Reading a nanobody interface on an ATP synthase subunit

A lone tryptophan sits in a loop at this binding site, beside strands bearing both oily and charged side chains. It belongs to our target, a bacterial protein containing the N-terminal domain of the ATP synthase F1 delta/epsilon subunit. Our binder is a nanobody of 115 residues.

Target sequence: MKVTILNPKHVLFEGEAKNVFLPGDMAEFELMDYHAPIVSLLKPGNVIVDWKKKIPIKQGMVKFDNNECMILVEE

Starting nanobody: QVQLQESGGGLVQAGGSLRLSCAASGSISSFYIMTWYRQAPGKQREWVATMRSSGGTDYASSVEGRFTLSRDNAKNTVYLQMNSLKPEDTAVYYCNLLSVRGDYWGQGTQVTVSS

Backbone model:
Amino acid sequence: MKVTILNPKHVLFEGEAKNVFLPGDMAEFELMDYHAPIVSLLKPGNVIVDWKKKIPIKQGMVKFDNNECMILVEE
Amino acid sequence: QVQLQESGGGLVQAGGSLRLSCAASGSISSFYIMTWYRQAPGKQREWVATMRSSGGTDYASSVEGRFTLSRDNAKNTVYLQMNSLKPEDTAVYYCNLLSVRGDYWGQGTQVTVSS
Repeated sequence: MKVTILNPKHVLFEGEAKNVFLPGDMAEFELMDYHAPIVSLLKPGNVIVDWKKKIPIKQGMVKFDNNECMILVEE
Repeated sequence: QVQLQESGGGLVQAGGSLRLSCAASGSISSFYIMTWYRQAPGKQREWVATMRSSGGTDYASSVEGRFTLSRDNAKNTVYLQMNSLKPEDTAVYYCNLLSVRGDYWGQGTQVTVSS
């Protein structure tokens, strides 16, 4: 899946990933290839890409659709 | 919060074995990465081995075939079985837990391998 992680000033991550773990506002969850469309708010925690890249966040949101994952965060 | 406690370090002769434990307590995520690092005096911290919550494992080339990860989910504990120990394995061994909730470290356990 294509993953893009942005804050208001910078691109924090852009590329292909096998999975992303997310601190969803209701529950922690994983996004993988061909996941159903979802929009979720993100609470403070870590976005973890491919079991290794950590992006600490204070808040954010994720939109997944058409095998594309867009994550907007505040660090 | 998560707290990590390493144990099982000690003094052992070259060729010997030790089993390290990393016990986690607190509110542990379903998704986590448990990693062992080591640091010898005057050297940079070195990655040793990683276990993912999925069960997948990876090892540094310097320890592959000698060290083995395992876990006990009922006790929230990851083990590092260290066989065929060498003097160059002497270090403080740290466990780390990375999750969506936080990034946590133990205090470390000393391993000393005499020649």

Every structure and outcome here is computed, with each replacement's effect inferred from a modelled interface rather than measured. Residues are numbered sequentially along each chain, not by an antibody scheme. Each round makes one replacement in the baseline, the best nanobody so far, within its binding loops CDR1, CDR2 and CDR3.

Round 1. Q: The binder's Arg52, in CDR2, rests against the target's Trp51. For predicted binding, is arginine 52 to tyrosine an upgrade or a downgrade? A: A large downgrade. The model no longer places the binder with confidence. Perhaps a rigid ring cannot settle beside the tryptophan as the flexible arginine does.

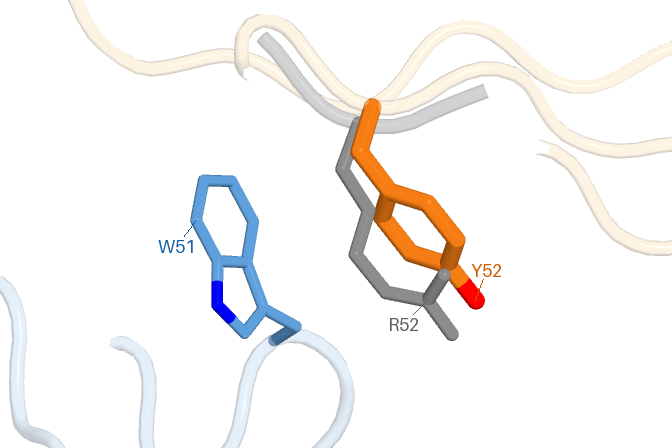
Arginine 52 to tyrosine near Trp51, with the old side chain gray, the new one orange and target residues blue. These views use one predicted model apiece and draw its polar contacts as dashes; a bond that most other predictions lack is treated as absent in the text.

Round 2. Q: Ile33, in CDR1, also leans on the target's Trp51. Should we expect isoleucine 33 to threonine to boost binding? A: Yes, a large boost is likely, and this becomes the baseline. Thr33 hydrogen-bonds to the backbone of Trp51, and the binder's Leu98 gains contact with the target's Lys52. Threonine keeps a branched shape while adding a hydroxyl, which seems to suit the loop's accessible backbone.

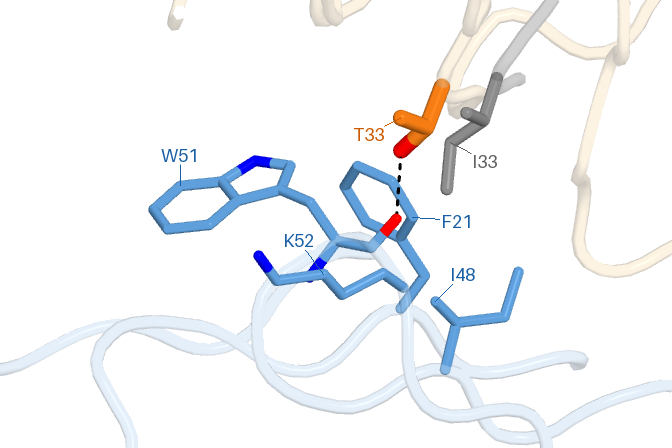
Isoleucine 33 to threonine, with the target's Phe21, Ile48, Trp51 and Lys52.

Round 3. Q: Phe31, in CDR1, lies across the target's Phe21, Glu28, Phe29 and Glu30. Can you tell me whether phenylalanine 31 to isoleucine improves predicted affinity? A: No, it drops sharply. Ile31 keeps the first three partners but misses Glu30. A broad, flat ring probably covers these strands better than a shorter, branched chain.

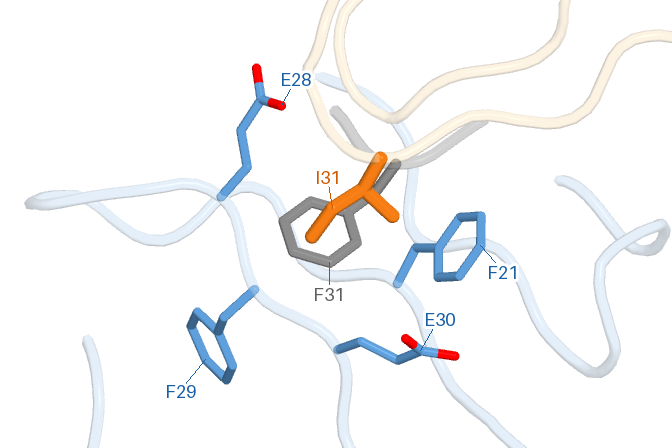
Phenylalanine 31 to isoleucine, with the target's Phe21, Glu28, Phe29 and Glu30.

Round 4. Q: Ser53, in CDR2, only grazes the target's Phe21. With serine 53 to arginine, would modelled binding be weaker than the baseline's, or stronger? A: Probably neither; the two are roughly equal, and the baseline stays. Arg53 merely brushes the target's Glu30, so the opposite charges apparently do little for each other in this pose.

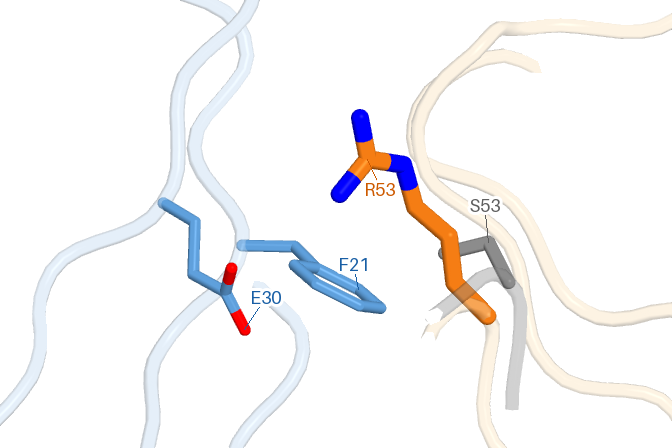
Serine 53 to arginine, with the target's Phe21 and Glu30.

Round 5. Q: Val100, in CDR3, nestles among the target's Phe21, Leu22, Pro23 and Glu28, with a backbone-to-backbone hydrogen bond to Asn46. Would valine 100 to isoleucine be a predicted gain or loss? A: A loss. Ile100 keeps all those contacts, but the binder's neighbouring Arg101 stops resting on Glu28. The extra carbon may crowd a snug space and shift the loop.

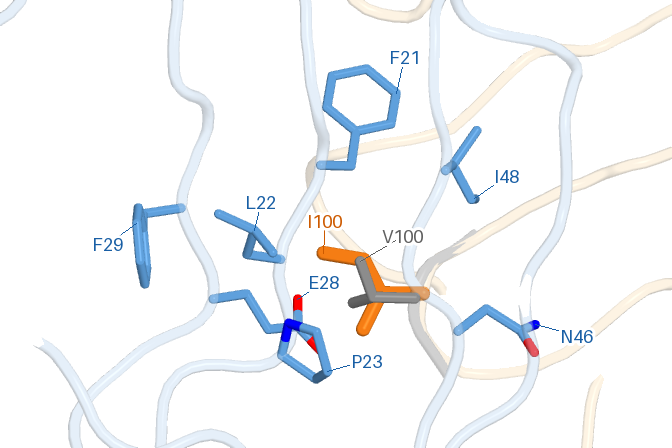
Valine 100 to isoleucine, with the target's Phe21, Leu22, Pro23, Glu28 and Asn46.

Round 6. Q: The binder's Thr33 hydrogen-bonds to the backbone of the target's Trp51. What does threonine 33 to phenylalanine do to the modelled interaction? A: It loosens it greatly, leaving no reliable pose. Phenylalanine lacks the hydroxyl and is probably too bulky here. With isoleucine also trailing threonine, the position appears to favor something small and polar.

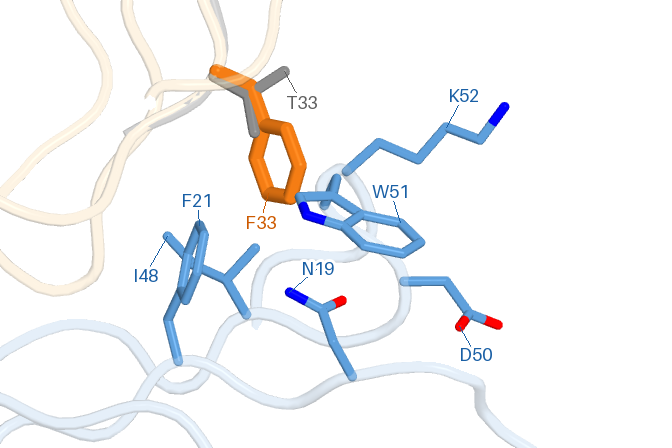
Threonine 33 to phenylalanine, laid onto the earlier design's pose, with the target's Phe21, Ile48, Trp51 and Lys52.

Round 7. Q: Tyr32, in CDR1, makes only glancing contact with the target's Phe21. Is tyrosine 32 to asparagine a predicted upgrade or downgrade? A: An upgrade, and it joins Thr33 in the baseline. Asn32 touches Phe21 just as lightly, so the contacts do not explain the result. A smaller side chain might let the loop settle better, but that is conjecture.

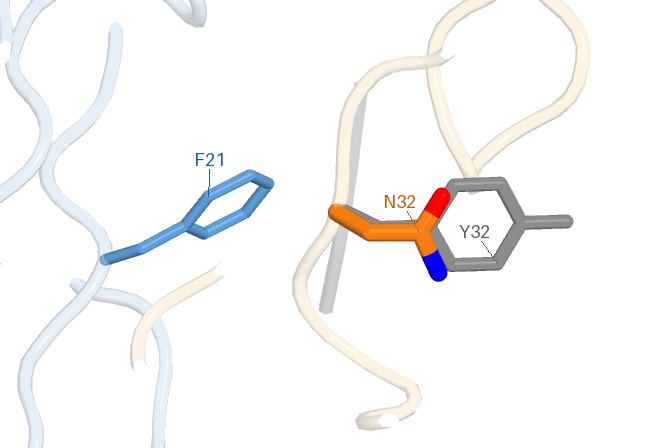
Tyrosine 32 to asparagine, with the target's Phe21.

Round 8. Q: The binder's Arg52 still lies against the target's Trp51. Should we expect arginine 52 to asparagine to boost binding? A: No, expect a decline. Asn52 does keep contact with Trp51. However, arginine's long chain and positive charge suit the face of an aromatic ring, and a short, neutral amide probably offers less.

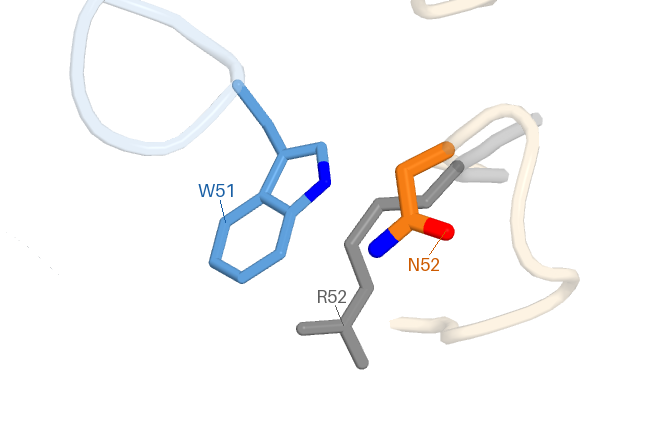
Arginine 52 to asparagine, with the target's Trp51.

Round 9. Q: Arg101, in CDR3, lies along the target's Glu28 and forms a salt bridge with it. Does arginine 101 to tyrosine improve computed affinity? A: No, it drops. Tyr101 rests on the target's Glu28 and Lys43, and the binder's Ser30 gains a backbone hydrogen bond to Glu28, while Val100 loses contact with that glutamate. The additions seem not to repay the lost charge pair.

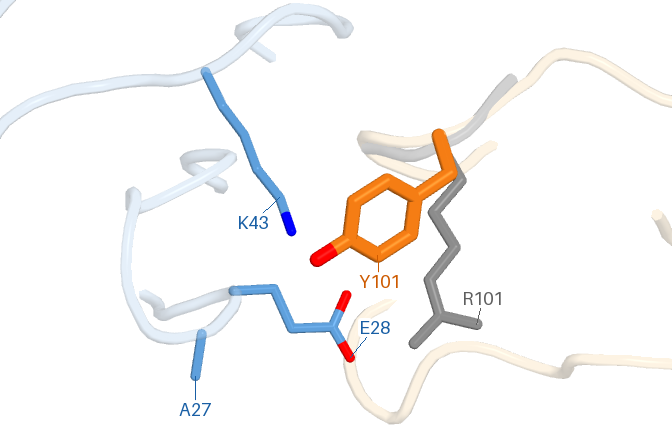
Arginine 101 to tyrosine, with the target's Ala27, Glu28 and Lys43.

Round 10. Q: Ser99, in CDR3, makes a backbone hydrogen bond with the target's Asn46. Would serine 99 to tyrosine bind more weakly than the baseline in the model, or more strongly? A: Much more weakly, most likely, and no dependable pose emerges. Tyrosine could in principle make the same backbone bond, so the likelier trouble is fitting a large ring where the loop hugs the target.

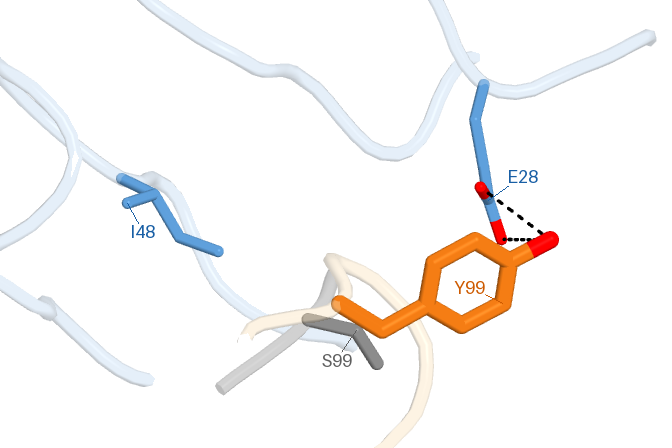
Serine 99 to tyrosine, with the target's Glu28 and Ile48.

Round 11. Q: The binder's Val100 sits among the target's Phe21, Leu22, Pro23 and Glu28 and bonds to Asn46. Would valine 100 to alanine be a predicted gain or loss? A: A large loss. Ala100 gives up Phe21 but keeps the rest, and the binder's residues 99, 100 and 101 all gain hydrogen bonds to Glu28. Those apparently cannot replace the hydrophobic contact. If isoleucine overfills this space, alanine seems to underfill it.

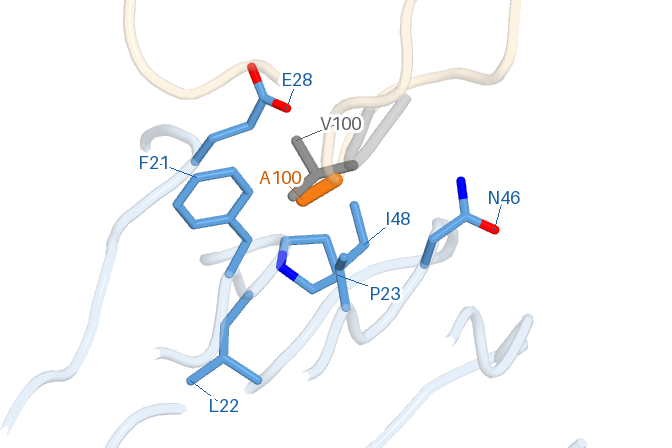
Valine 100 to alanine, with the target's Phe21, Leu22, Pro23, Glu28 and Asn46.

Round 12. Q: The partner of the binder's Arg52 remains the target's Trp51. What does arginine 52 to phenylalanine do to the predicted interaction? A: It loosens it considerably, although Phe52 touches both Trp51 and the target's Lys52. All three replacements here remove the positive charge, and the two rings fare worst, suggesting that charge and flexibility both matter.

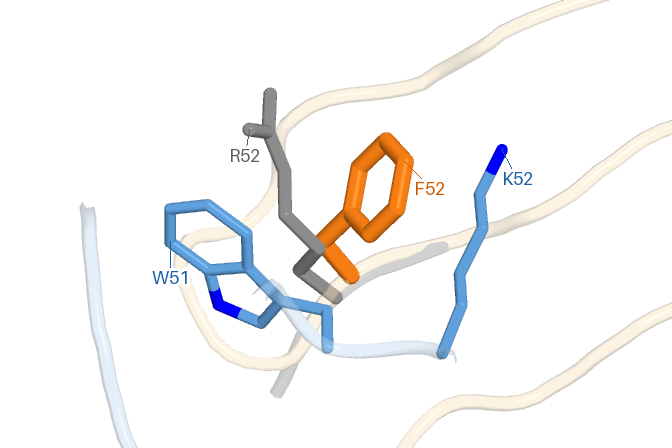
Arginine 52 to phenylalanine, with the target's Trp51 and Lys52.

Round 13. Q: Asp103, in CDR3, forms a salt bridge with the target's Lys54. Is aspartate 103 to proline an upgrade or a downgrade for modelled binding? A: A severe downgrade, with the binder's placement left uncertain. Proline both removes the negative charge and constrains the backbone, and this round cannot separate the two effects.

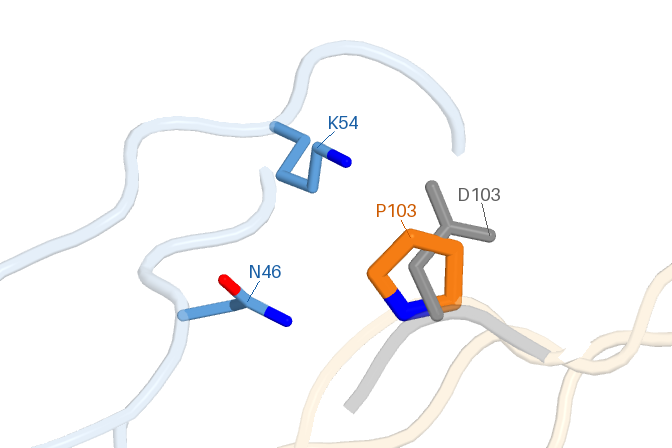
Aspartate 103 to proline, laid onto the earlier design's pose, with the target's Asn46 and Lys54.

Round 14. Q: The binder's Ser53 skims the target's Phe21, in a baseline that now carries Asn32. Should we expect serine 53 to arginine to boost binding? A: Yes, a boost is likely, and Arg53 enters the baseline. It lies against Phe21 and forms a salt bridge with the target's Glu30. Only position 32 differs from round 4, so removing that tyrosine may have given the arginine room to reach both partners.

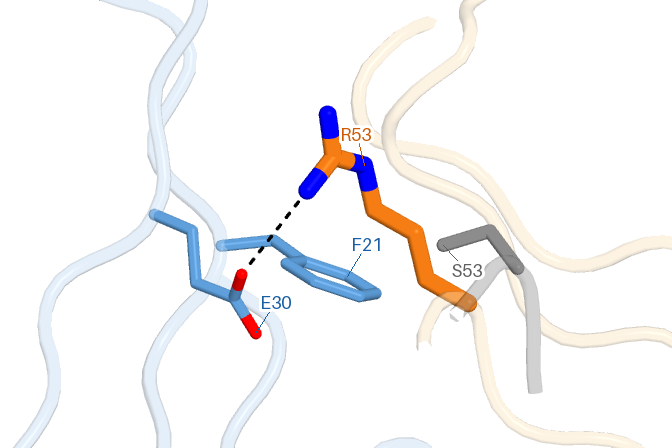
Serine 53 to arginine, with the target's Phe21 and Glu30.

Round 15. Q: The binder's Arg101 pairs with the target's Glu28. Does arginine 101 to methionine improve predicted affinity? A: No, it falls steeply. Met101 makes only faint contact with the target's Glu28, Lys43, Pro44 and Asn46. Methionine is long and flexible but uncharged, so reach alone seems insufficient.

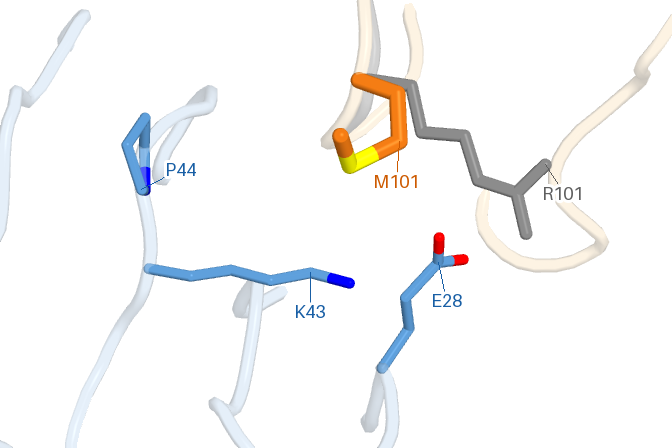
Arginine 101 to methionine, with the target's Glu28, Lys43 and Pro44.

Round 16. Q: Again we start from the binder's Arg101 and its salt bridge to the target's Glu28. With arginine 101 to lysine, is predicted binding weaker or stronger? A: Weaker, most likely. Lys101 keeps the charge yet scarcely meets the target's Glu28 and Asn46, and the bridge disappears. Arginine's longer reach and forked tip probably engage the carboxylate better.

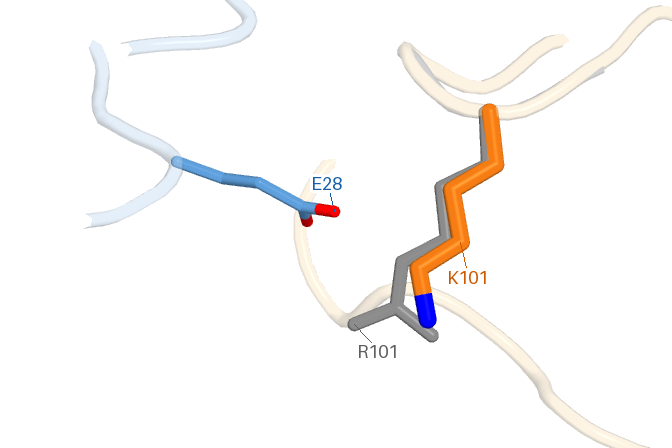
Arginine 101 to lysine, with the target's Glu28.

Round 17. Q: The binder's Phe31 spans the target's Phe21, Glu28, Phe29 and Glu30, now with Asn32 and Arg53 in the baseline. Would phenylalanine 31 to isoleucine be a computed gain or loss? A: A heavy loss. Ile31 again misses Glu30, and the binder's Arg53 comes away from Phe21. The ring appears to matter in both settings, and may also support the arginine.

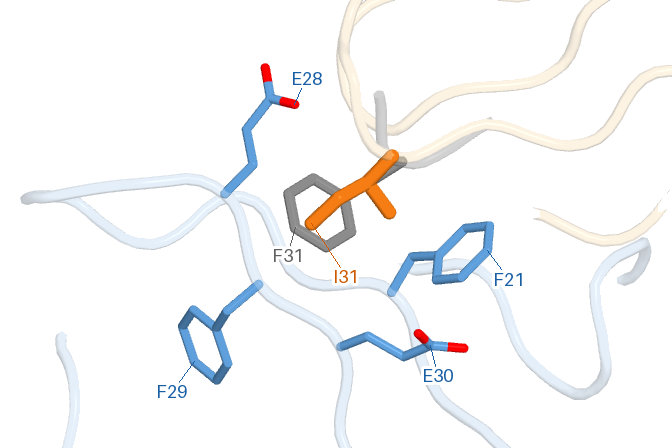
Phenylalanine 31 to isoleucine, with the target's Phe21, Glu28, Phe29 and Glu30.

Round 18. Q: Ser29, in CDR1, hydrogen-bonds to the target's Glu28. What does serine 29 to methionine do to the modelled interaction? A: It loosens it greatly. Met29 finds no lasting partner, and the binder's Phe31 leaves the target's Phe21, Glu28 and Phe29. The binder's Asn32 instead meets Phe21 and Ile48 and hydrogen-bonds to Glu28. This rearrangement suggests that the serine helps hold CDR1 in position.

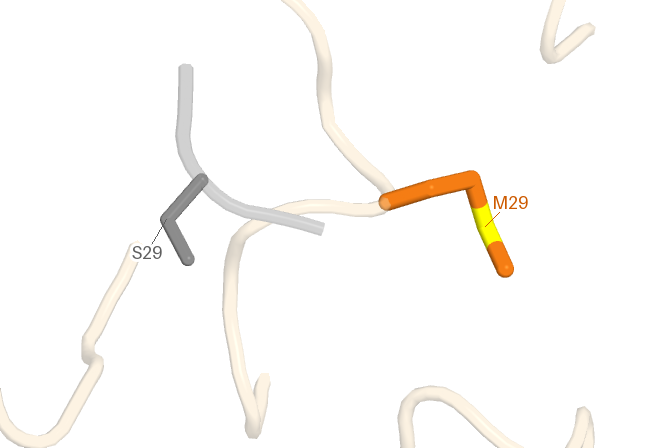
Serine 29 to methionine, with the old binder laid onto the new pose and no target residue close enough to draw.

Round 19. Q: The binder's Arg101 lies against the target's Glu28, pairing with its charge. Is arginine 101 to proline a predicted upgrade or downgrade? A: A large downgrade, and the model settles on no trustworthy pose. Proline cannot form the salt bridge, and it may also distort the backbone beside the binder's Val100.

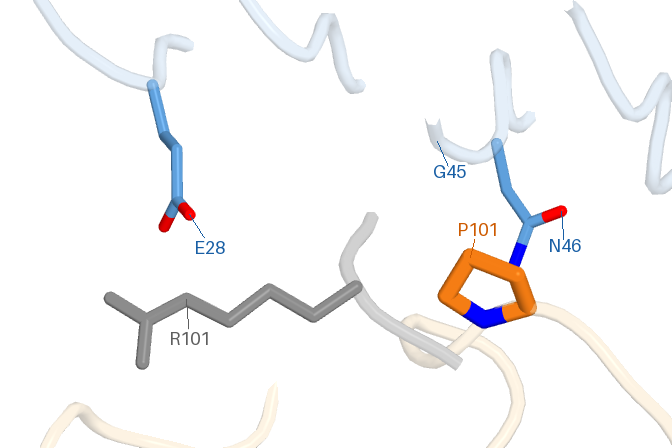
Arginine 101 to proline, laid onto the earlier design's pose, with the target's Glu28, Gly45 and Asn46.

The best design overall comes from round 14 and carries tyrosine 32 to asparagine, isoleucine 33 to threonine and serine 53 to arginine. It is predicted to bind far better than the starting nanobody, with a confidently modelled interface.

Final nanobody: QVQLQESGGGLVQAGGSLRLSCAASGSISSFNTMTWYRQAPGKQREWVATMRRSGGTDYASSVEGRFTLSRDNAKNTVYLQMNSLKPEDTAVYYCNLLSVRGDYWGQGTQVTVSS

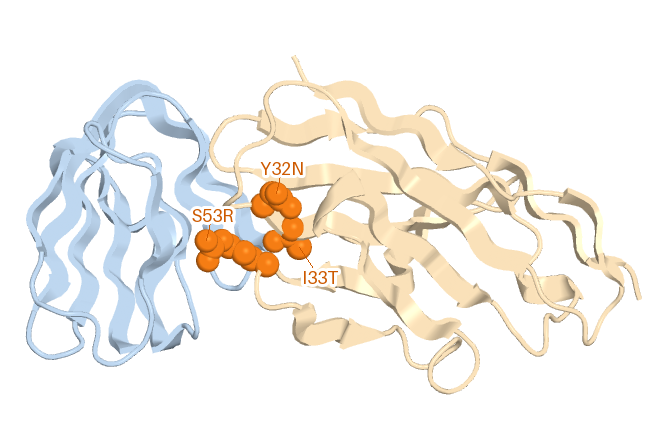
The whole final complex, with the target pale blue, the binder pale orange and side chains that differ from the start as orange spheres.

So what does this target want? Around its Phe21, the predictions favor closely fitted hydrophobic groups: the binder's aromatic Phe31 and a valine at 100. At its Trp51, they favor a small hydrogen-bonding threonine at binder position 33 and an arginine at 52. Its Glu28 is best served by the binder's Ser29 and Arg101, and its Glu30 by Arg53, which helps once position 32 is asparagine.

Along CDR3, the favored design also keeps Ser99 and Val100 making backbone bonds with the target's Asn46, and Asp103 paired with the target's Lys54. The binder's Leu98 rests on the target's Ile48, Lys52 and Lys54, though it is never varied.

The predictions argue against aromatic rings at binder positions 33, 52 and 99, proline at 101 or 103, methionine at 29, isoleucine at 31, resizing Val100, and giving up Arg101, even for lysine. They favor side chains that fit, and extra contacts elsewhere do not make up for a displaced anchor.